The target is Protein PHLOEM PROTEIN 2-LIKE A9-like, from Linum.

Target sequence: MNNKPHHEGDPSEVEFTEAPTRSWWFKPRAFSIVWGNDDRYWSVPKVGGPAELLQVSWLEVTSIMPSSEDNIVAGKKYAISFRLQMKQGAFGWNGCSVCLMCKIGQRGKYTAKKIKLVDQPETDEEFETEKLEVTVPADANDMRLYFGLYEVWSGRWKGGLLIHGARVQEQV

Starting minibinder sequence: MGLLNRLIRKAREGRFTRGDMERFRRAVERRFAALGPDDFEEREELLEAIRQLFAALLDVFGGAAAAELRTLRKLVVEIKFN

Predicted structure:
Amino acid sequence: MNNKPHHEGDPSEVEFTEAPTRSWWFKPRAFSIVWGNDDRYWSVPKVGGPAELLQVSWLEVTSIMPSSEDNIVAGKKYAISFRLQMKQGAFGWNGCSVCLMCKIGQRGKYTAKKIKLVDQPETDEEFETEKLEVTVPADANDMRLYFGLYEVWSGRWKGGLLIHGARVQEQV
Amino acid sequence: MGLLNRLIRKAREGRFTRGDMERFRRAVERRFAALGPDDFEEREELLEAIRQLFAALLDVFGGAAAAELRTLRKLVVEIKFN
């Protein structure tokens, strides 16, 4: 029995870039991944490389932008996207409602954007998902950005997804 | 959480019954109803118990547990996203 079946996100795996606009790049090990330490379901490399979803029925990949001097700013808008890749042999994605979701603050409400993934894309190259945009409330006092990629509704087995990372980008 | 963990173990051992699903659901709903808006750690404990039972039922019973898995997904949606 695996006592630590989930991969816990490592906040040191987030790279901040100040210019030309503020952005945060989340490397694969920056994500908390349900079942991510179980090699029946995931292959999460120790260094570099994408995280590989071998197969799951429960897709939940999340991170939290740490509270620090480089926080999101009240009143500003942020765009969130994942950089993904569908391997040859990917399966279970046709007809699934994969969601990119986020909230501002621990008590915040989720907003969501559906992401269409397909089993046999025209190319097997890396791609960036459509962006989920969120405006930080002007009166926000908990500036933690929670976000993730979810498919927990269908119960379908799905796999062959590579997660190269995610970007949170401040918008002008 | 003792009851929830015992039921998860029961599922892993292949001894899970329809009555066990009802006991699990009621215990989760009772605990969730007692939580305040700031009880984040307690909410995560409930979500983890649900994820563990989900995995056990899927691994041991597969498609035979479809109704139970559907119930668990509904609980997660209510607890996580509400």

Every structure and binding effect we discuss comes from prediction rather than measurement.

## Round 1: F81I

We begin in the binder's helix 4 with F81I, replacing a phenylalanine that rests against the target's M101, Y110 and Y150. The swap is predicted to be highly damaging. The variant cannot be reliably placed on the target, perhaps because a branched side chain cannot stand in for a flat ring among tyrosines. The starting design remains our template, the best design so far, on which the next swap is made.

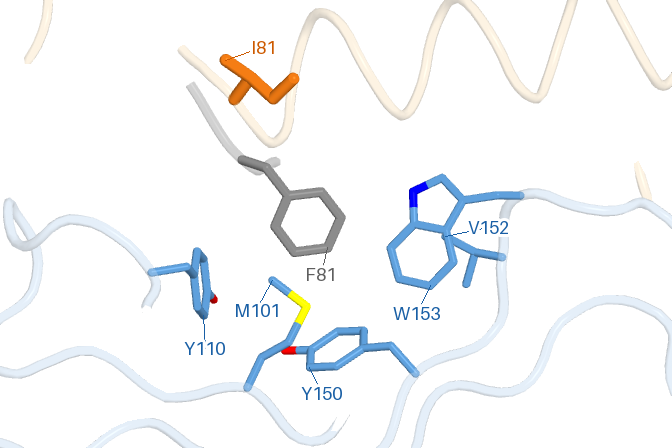
F81I is shown by target M101, Y110 and Y150, with the old side chain gray, the new one orange and target residues blue. Only one of the repeated predictions is pictured each time, with dashes for its possible hydrogen bonds; only those that persist from model to model count as bonds in the text.

## Round 2: R51Y

In helix 3, R51Y replaces an arginine that lies against target V34 and W58 and forms a salt bridge with E60. This variant ranks worse, so we keep the template. Its placement is uncertain, but tyrosine has no positive charge to offer E60, which is a plausible cause.

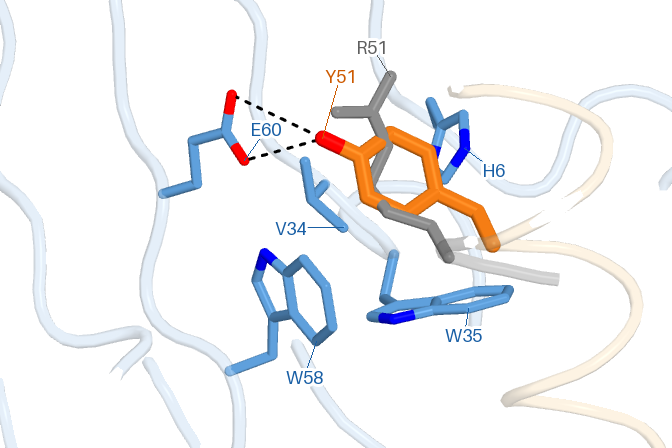
R51Y appears with target V34, W58 and E60.

## Round 3: A55M

Further along that helix, A55M lengthens an alanine that touches target W35. The swap is predicted to be tolerated, with no real gain, and is not kept. Methionine reaches target Y41 as well, while binder R51 picks up target W35 and binder R73 picks up target W58. Notice that extra contacts need not make a better design.

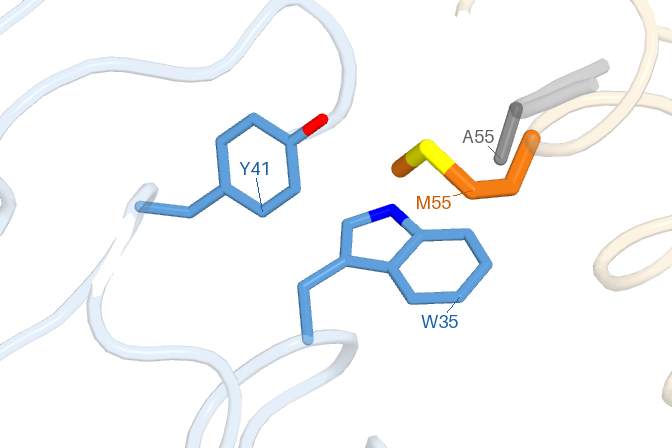
A55M sits beside target W35 and Y41.

## Round 4: R12K

Over in helix 1, R12K exchanges one positive residue for another where the arginine leans on target M1. The variant ranks about the same, and the template stands. Lysine finds no lasting partner, and binder D59 loses its hydrogen bond to target Y41, so neither lost contact seems essential.

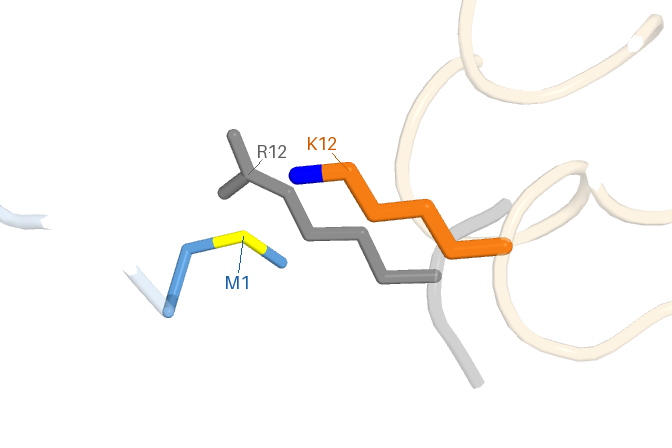
R12K is drawn with target M1.

## Round 5: F81D

With F81D, a short acid replaces the ring that meets target M101, Y110 and Y150. This is expected to reduce affinity sharply, and we set it aside. No dependable bound arrangement emerges. Aspartate probably gives up the ring's packing while bringing a charge to a largely nonpolar patch.

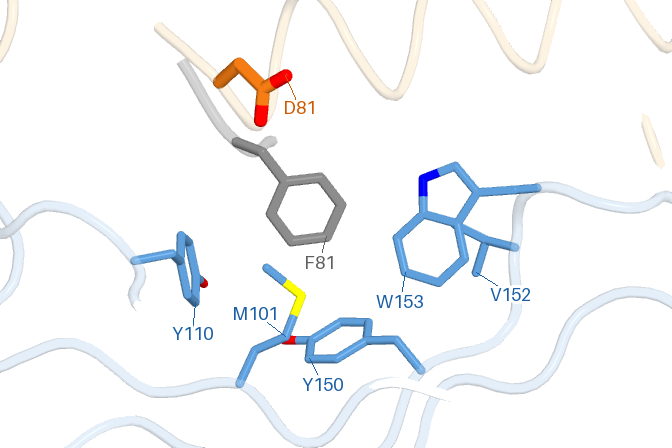
F81D is laid onto the earlier design's pose, near target M101, Y110 and Y150.

## Round 6: L58Q

Back in helix 3, L58Q puts glutamine in place of a leucine that contacts target W157. The swap is predicted to improve binding, and this variant becomes the template. Glutamine keeps the W157 contact and adds a hydrogen bond to target S57. It likely suits both neighbors, offering carbon atoms to the tryptophan and an amide to the serine.

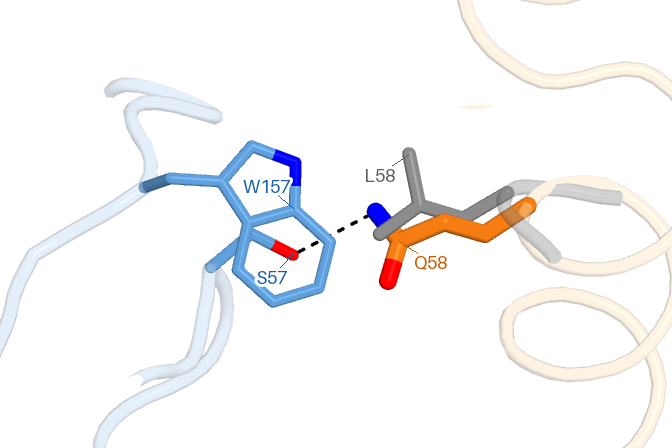
L58Q is shown with target S57 and W157.

## Round 7: F81Y

On this template, F81Y adds a hydroxyl to the ring lying against target M101, Y110 and Y150. The variant underperforms badly in silico, so phenylalanine stays. We have no trustworthy pose to inspect, but aromatic character alone appears insufficient. The hydroxyl may lack either room or a hydrogen-bond partner.

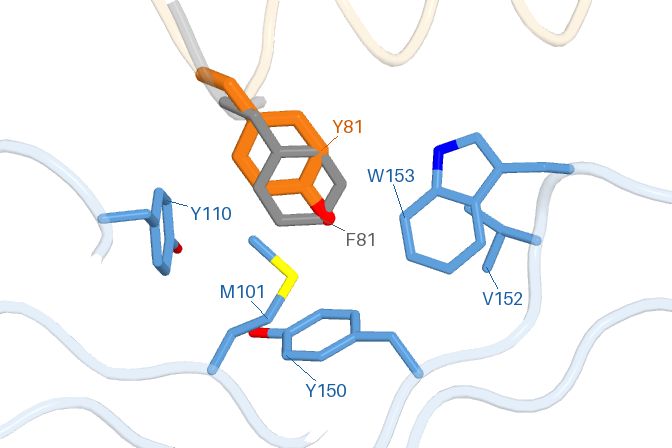
F81Y appears among target M101, Y110 and Y150.

## Round 8: D38W

Now to a binder loop, where D38W replaces an aspartate that forms a salt bridge with target R107. It ranks far worse and is dropped. The modelled complex is unreliable, so we can only infer that losing the charge, adding bulk, or both are responsible.

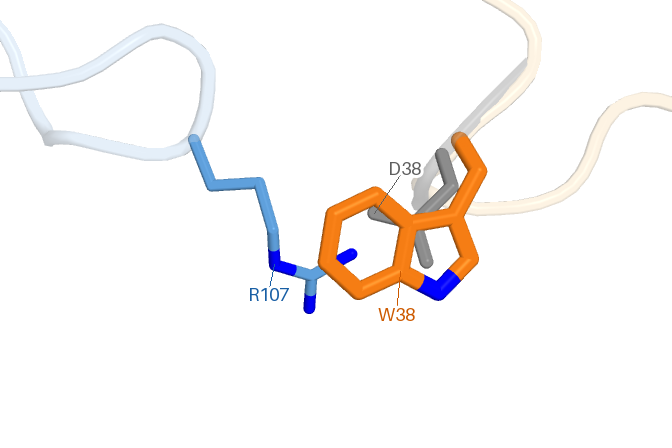
D38W is drawn beside target R107.

## Round 9: D38Y

D38Y puts tyrosine in place of that same partner of target R107. This is predicted to impair binding, and aspartate is retained. Tyrosine does lie against R107 and hydrogen-bond to it, yet these contacts apparently fall short of a charge pair. Both swaps here point toward a preference for negative charge.

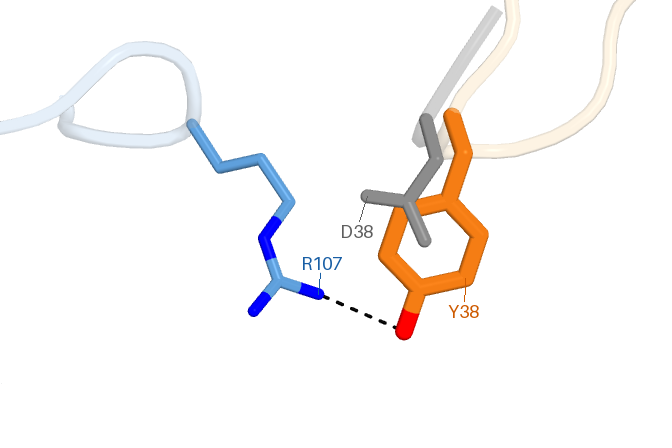
D38Y is shown next to target R107.

## Round 10: A55F, D59E and R73H

Here three swaps arrive together: A55F and D59E in helix 3, and R73H in helix 4. In the template, A55 touches target W35, and D59 hydrogen-bonds to target Y41. Binder R73 lies against target W58 and W153, with a hydrogen bond to the latter's backbone.

The combination is expected to enhance affinity greatly, and all three join Q58 in the template.

F55 now spreads across target V34, W35, Y41 and W58. E59 rests against target R40 and forms a salt bridge with it, though it also approaches the like charge of the target's own D38. H73 hydrogen-bonds to the backbone of target S57 and touches W58 and V152. Elsewhere, binder I50 gains contact with target W58, and binder V76 with target V152. Fuller aromatic packing and the charge pair may both help, but this round cannot divide the credit.

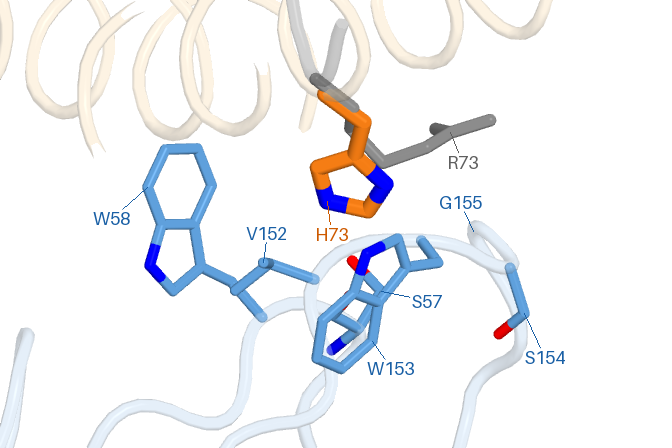
R73H is shown with target S57, W58, V152 and W153.

## Round 11: E45I

E45I makes a helix 3 glutamate nonpolar, at a position with no consistent target contact. The ranking is essentially unchanged, and so we leave the template alone. Isoleucine finds no stable partner either, suggesting that this position lies outside the working interface.

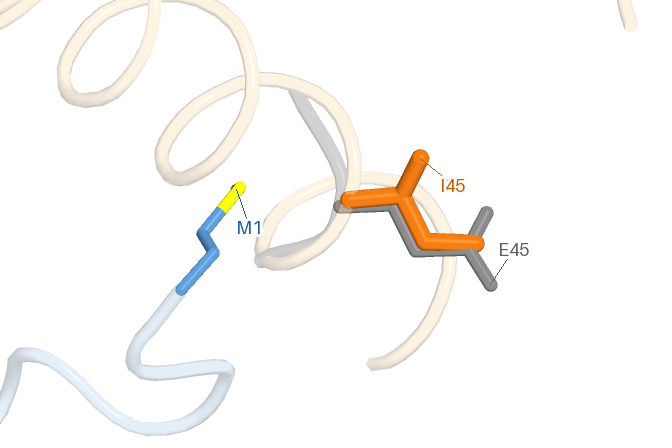
E45I is drawn with target M1.

## Round 12: F81I

We return to F81I, now on the current template, where the phenylalanine still meets target M101, Y110 and Y150. Again the swap is predicted to be severely damaging, and it is discarded. Isoleucine only grazes M101. Binder I50 loses target W58 and binder V76 loses target V152, although H73 gains a hydrogen bond to the backbone of target W153. The ring seems both to fill its own site and to help seat the binder.

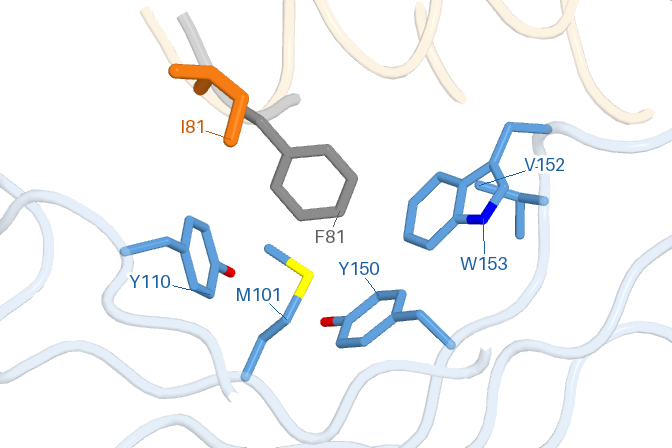
F81I appears beside target M101, Y110 and Y150.

## Round 13: E59L

E59L puts leucine in place of the glutamate that pairs with target R40 and sits near target D38. The variant ranks far below the template, which we keep. Leucine merely brushes target Y41. Binder F55 loses target V34 and W58, and binder H73 also loses W58, while Q58 gains a hydrogen bond to the backbone of target G155. The salt bridge probably outweighs any nearby repulsion and may steady the neighboring packing.

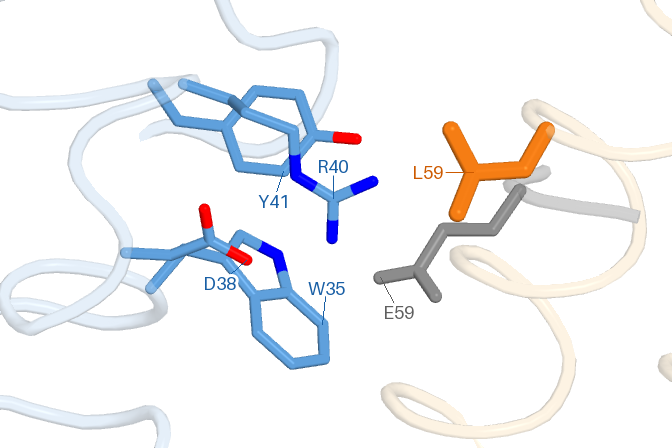
E59L is shown with target D38, R40 and Y41.

## Round 14: F55I

F55I substitutes a branched side chain for the ring spanning target V34, W35, Y41 and W58. This is expected to reduce affinity substantially and is not carried forward. Isoleucine reaches only W35 and Y41. Binder F40, H73 and V76 also lose contact with target R107, W58 and V152, respectively. Being nonpolar is apparently not enough without the ring's breadth.

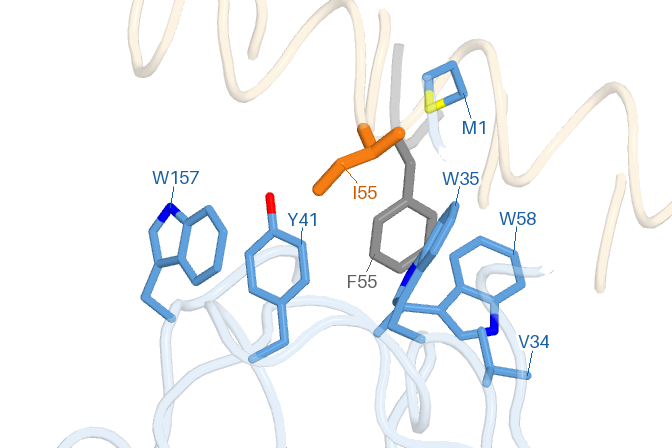
F55I sits among target V34, W35, Y41 and W58.

## Round 15: F55E

F55E brings an acid to the same position, where phenylalanine covers the target's valine and three aromatics. In silico it underperforms by a wide margin, so F55 stays. Glutamate retains only target W35, while binder V76 and V77 part from target V152 and W153, respectively. Lost packing and the cost of drawing a charge out of water are likely explanations.

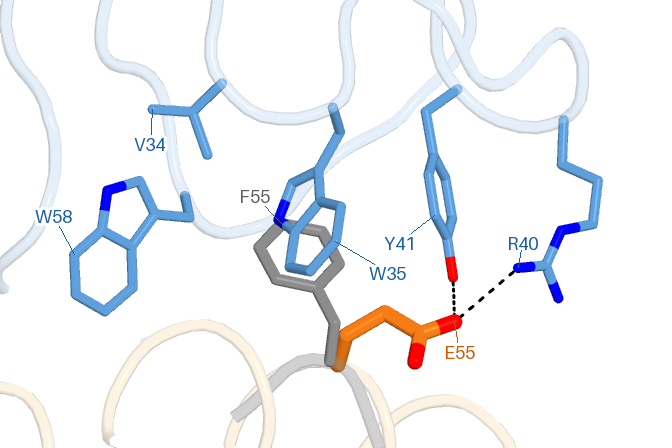
F55E is drawn with target V34, W35, Y41 and W58.

## Round 16: V76F

In helix 4, V76F enlarges a valine that touches target W58 and V152. The swap is predicted to be advantageous and enters the template. Phenylalanine has the same partners, and binder K80 loses its salt bridge with target E60, so the contacts alone do not explain the gain. The larger ring may cover W58 more fully.

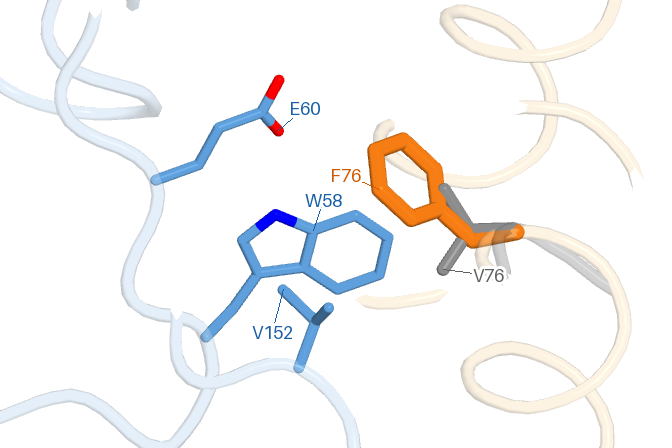
V76F appears with target W58, E60 and V152.

## What this target wants

The best design overall carries A55F, L58Q, D59E, R73H and V76F, and it ranks far better than the start.

Final sequence: MGLLNRLIRKAREGRFTRGDMERFRRAVERRFAALGPDDFEEREELLEAIRQLFFALQEVFGGAAAAELRTLHKLFVEIKFN

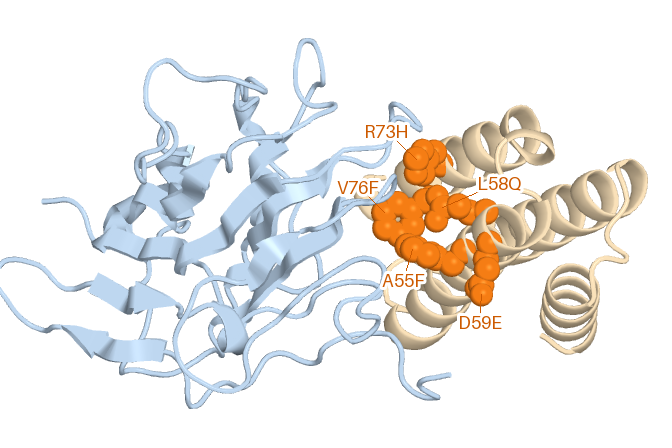
The whole final complex shows the target in pale blue and the binder in pale orange, with side chains that differ from the start as orange spheres.

The predictions favor a binder whose helices 3 and 4 cover the target's aromatic residues, especially W58, which is met by binder I50, R51, F54, F55, H73 and F76. They prefer phenylalanine at binder position 55, across target V34, W35, Y41 and W58; at 76, against W58 and V152; and at 81, among M101, Y110, Y150 and W153.

Around that core, they favor matched polar partners: aspartate at binder position 38 for target R107, arginine at 51 for target E60, glutamate at 59 for target R40, and glutamine at 58 for target S57 and W157. Histidine at 73 belongs to the best design, though it is never tested alone. Positions 12 and 45 seem indifferent to the swaps tried.

The predictions argue against trading the charges at 38, 51 or 59 for bulky neutral residues, and against isoleucine or an acid at 55 or 81. At 81, even tyrosine is strongly disfavored.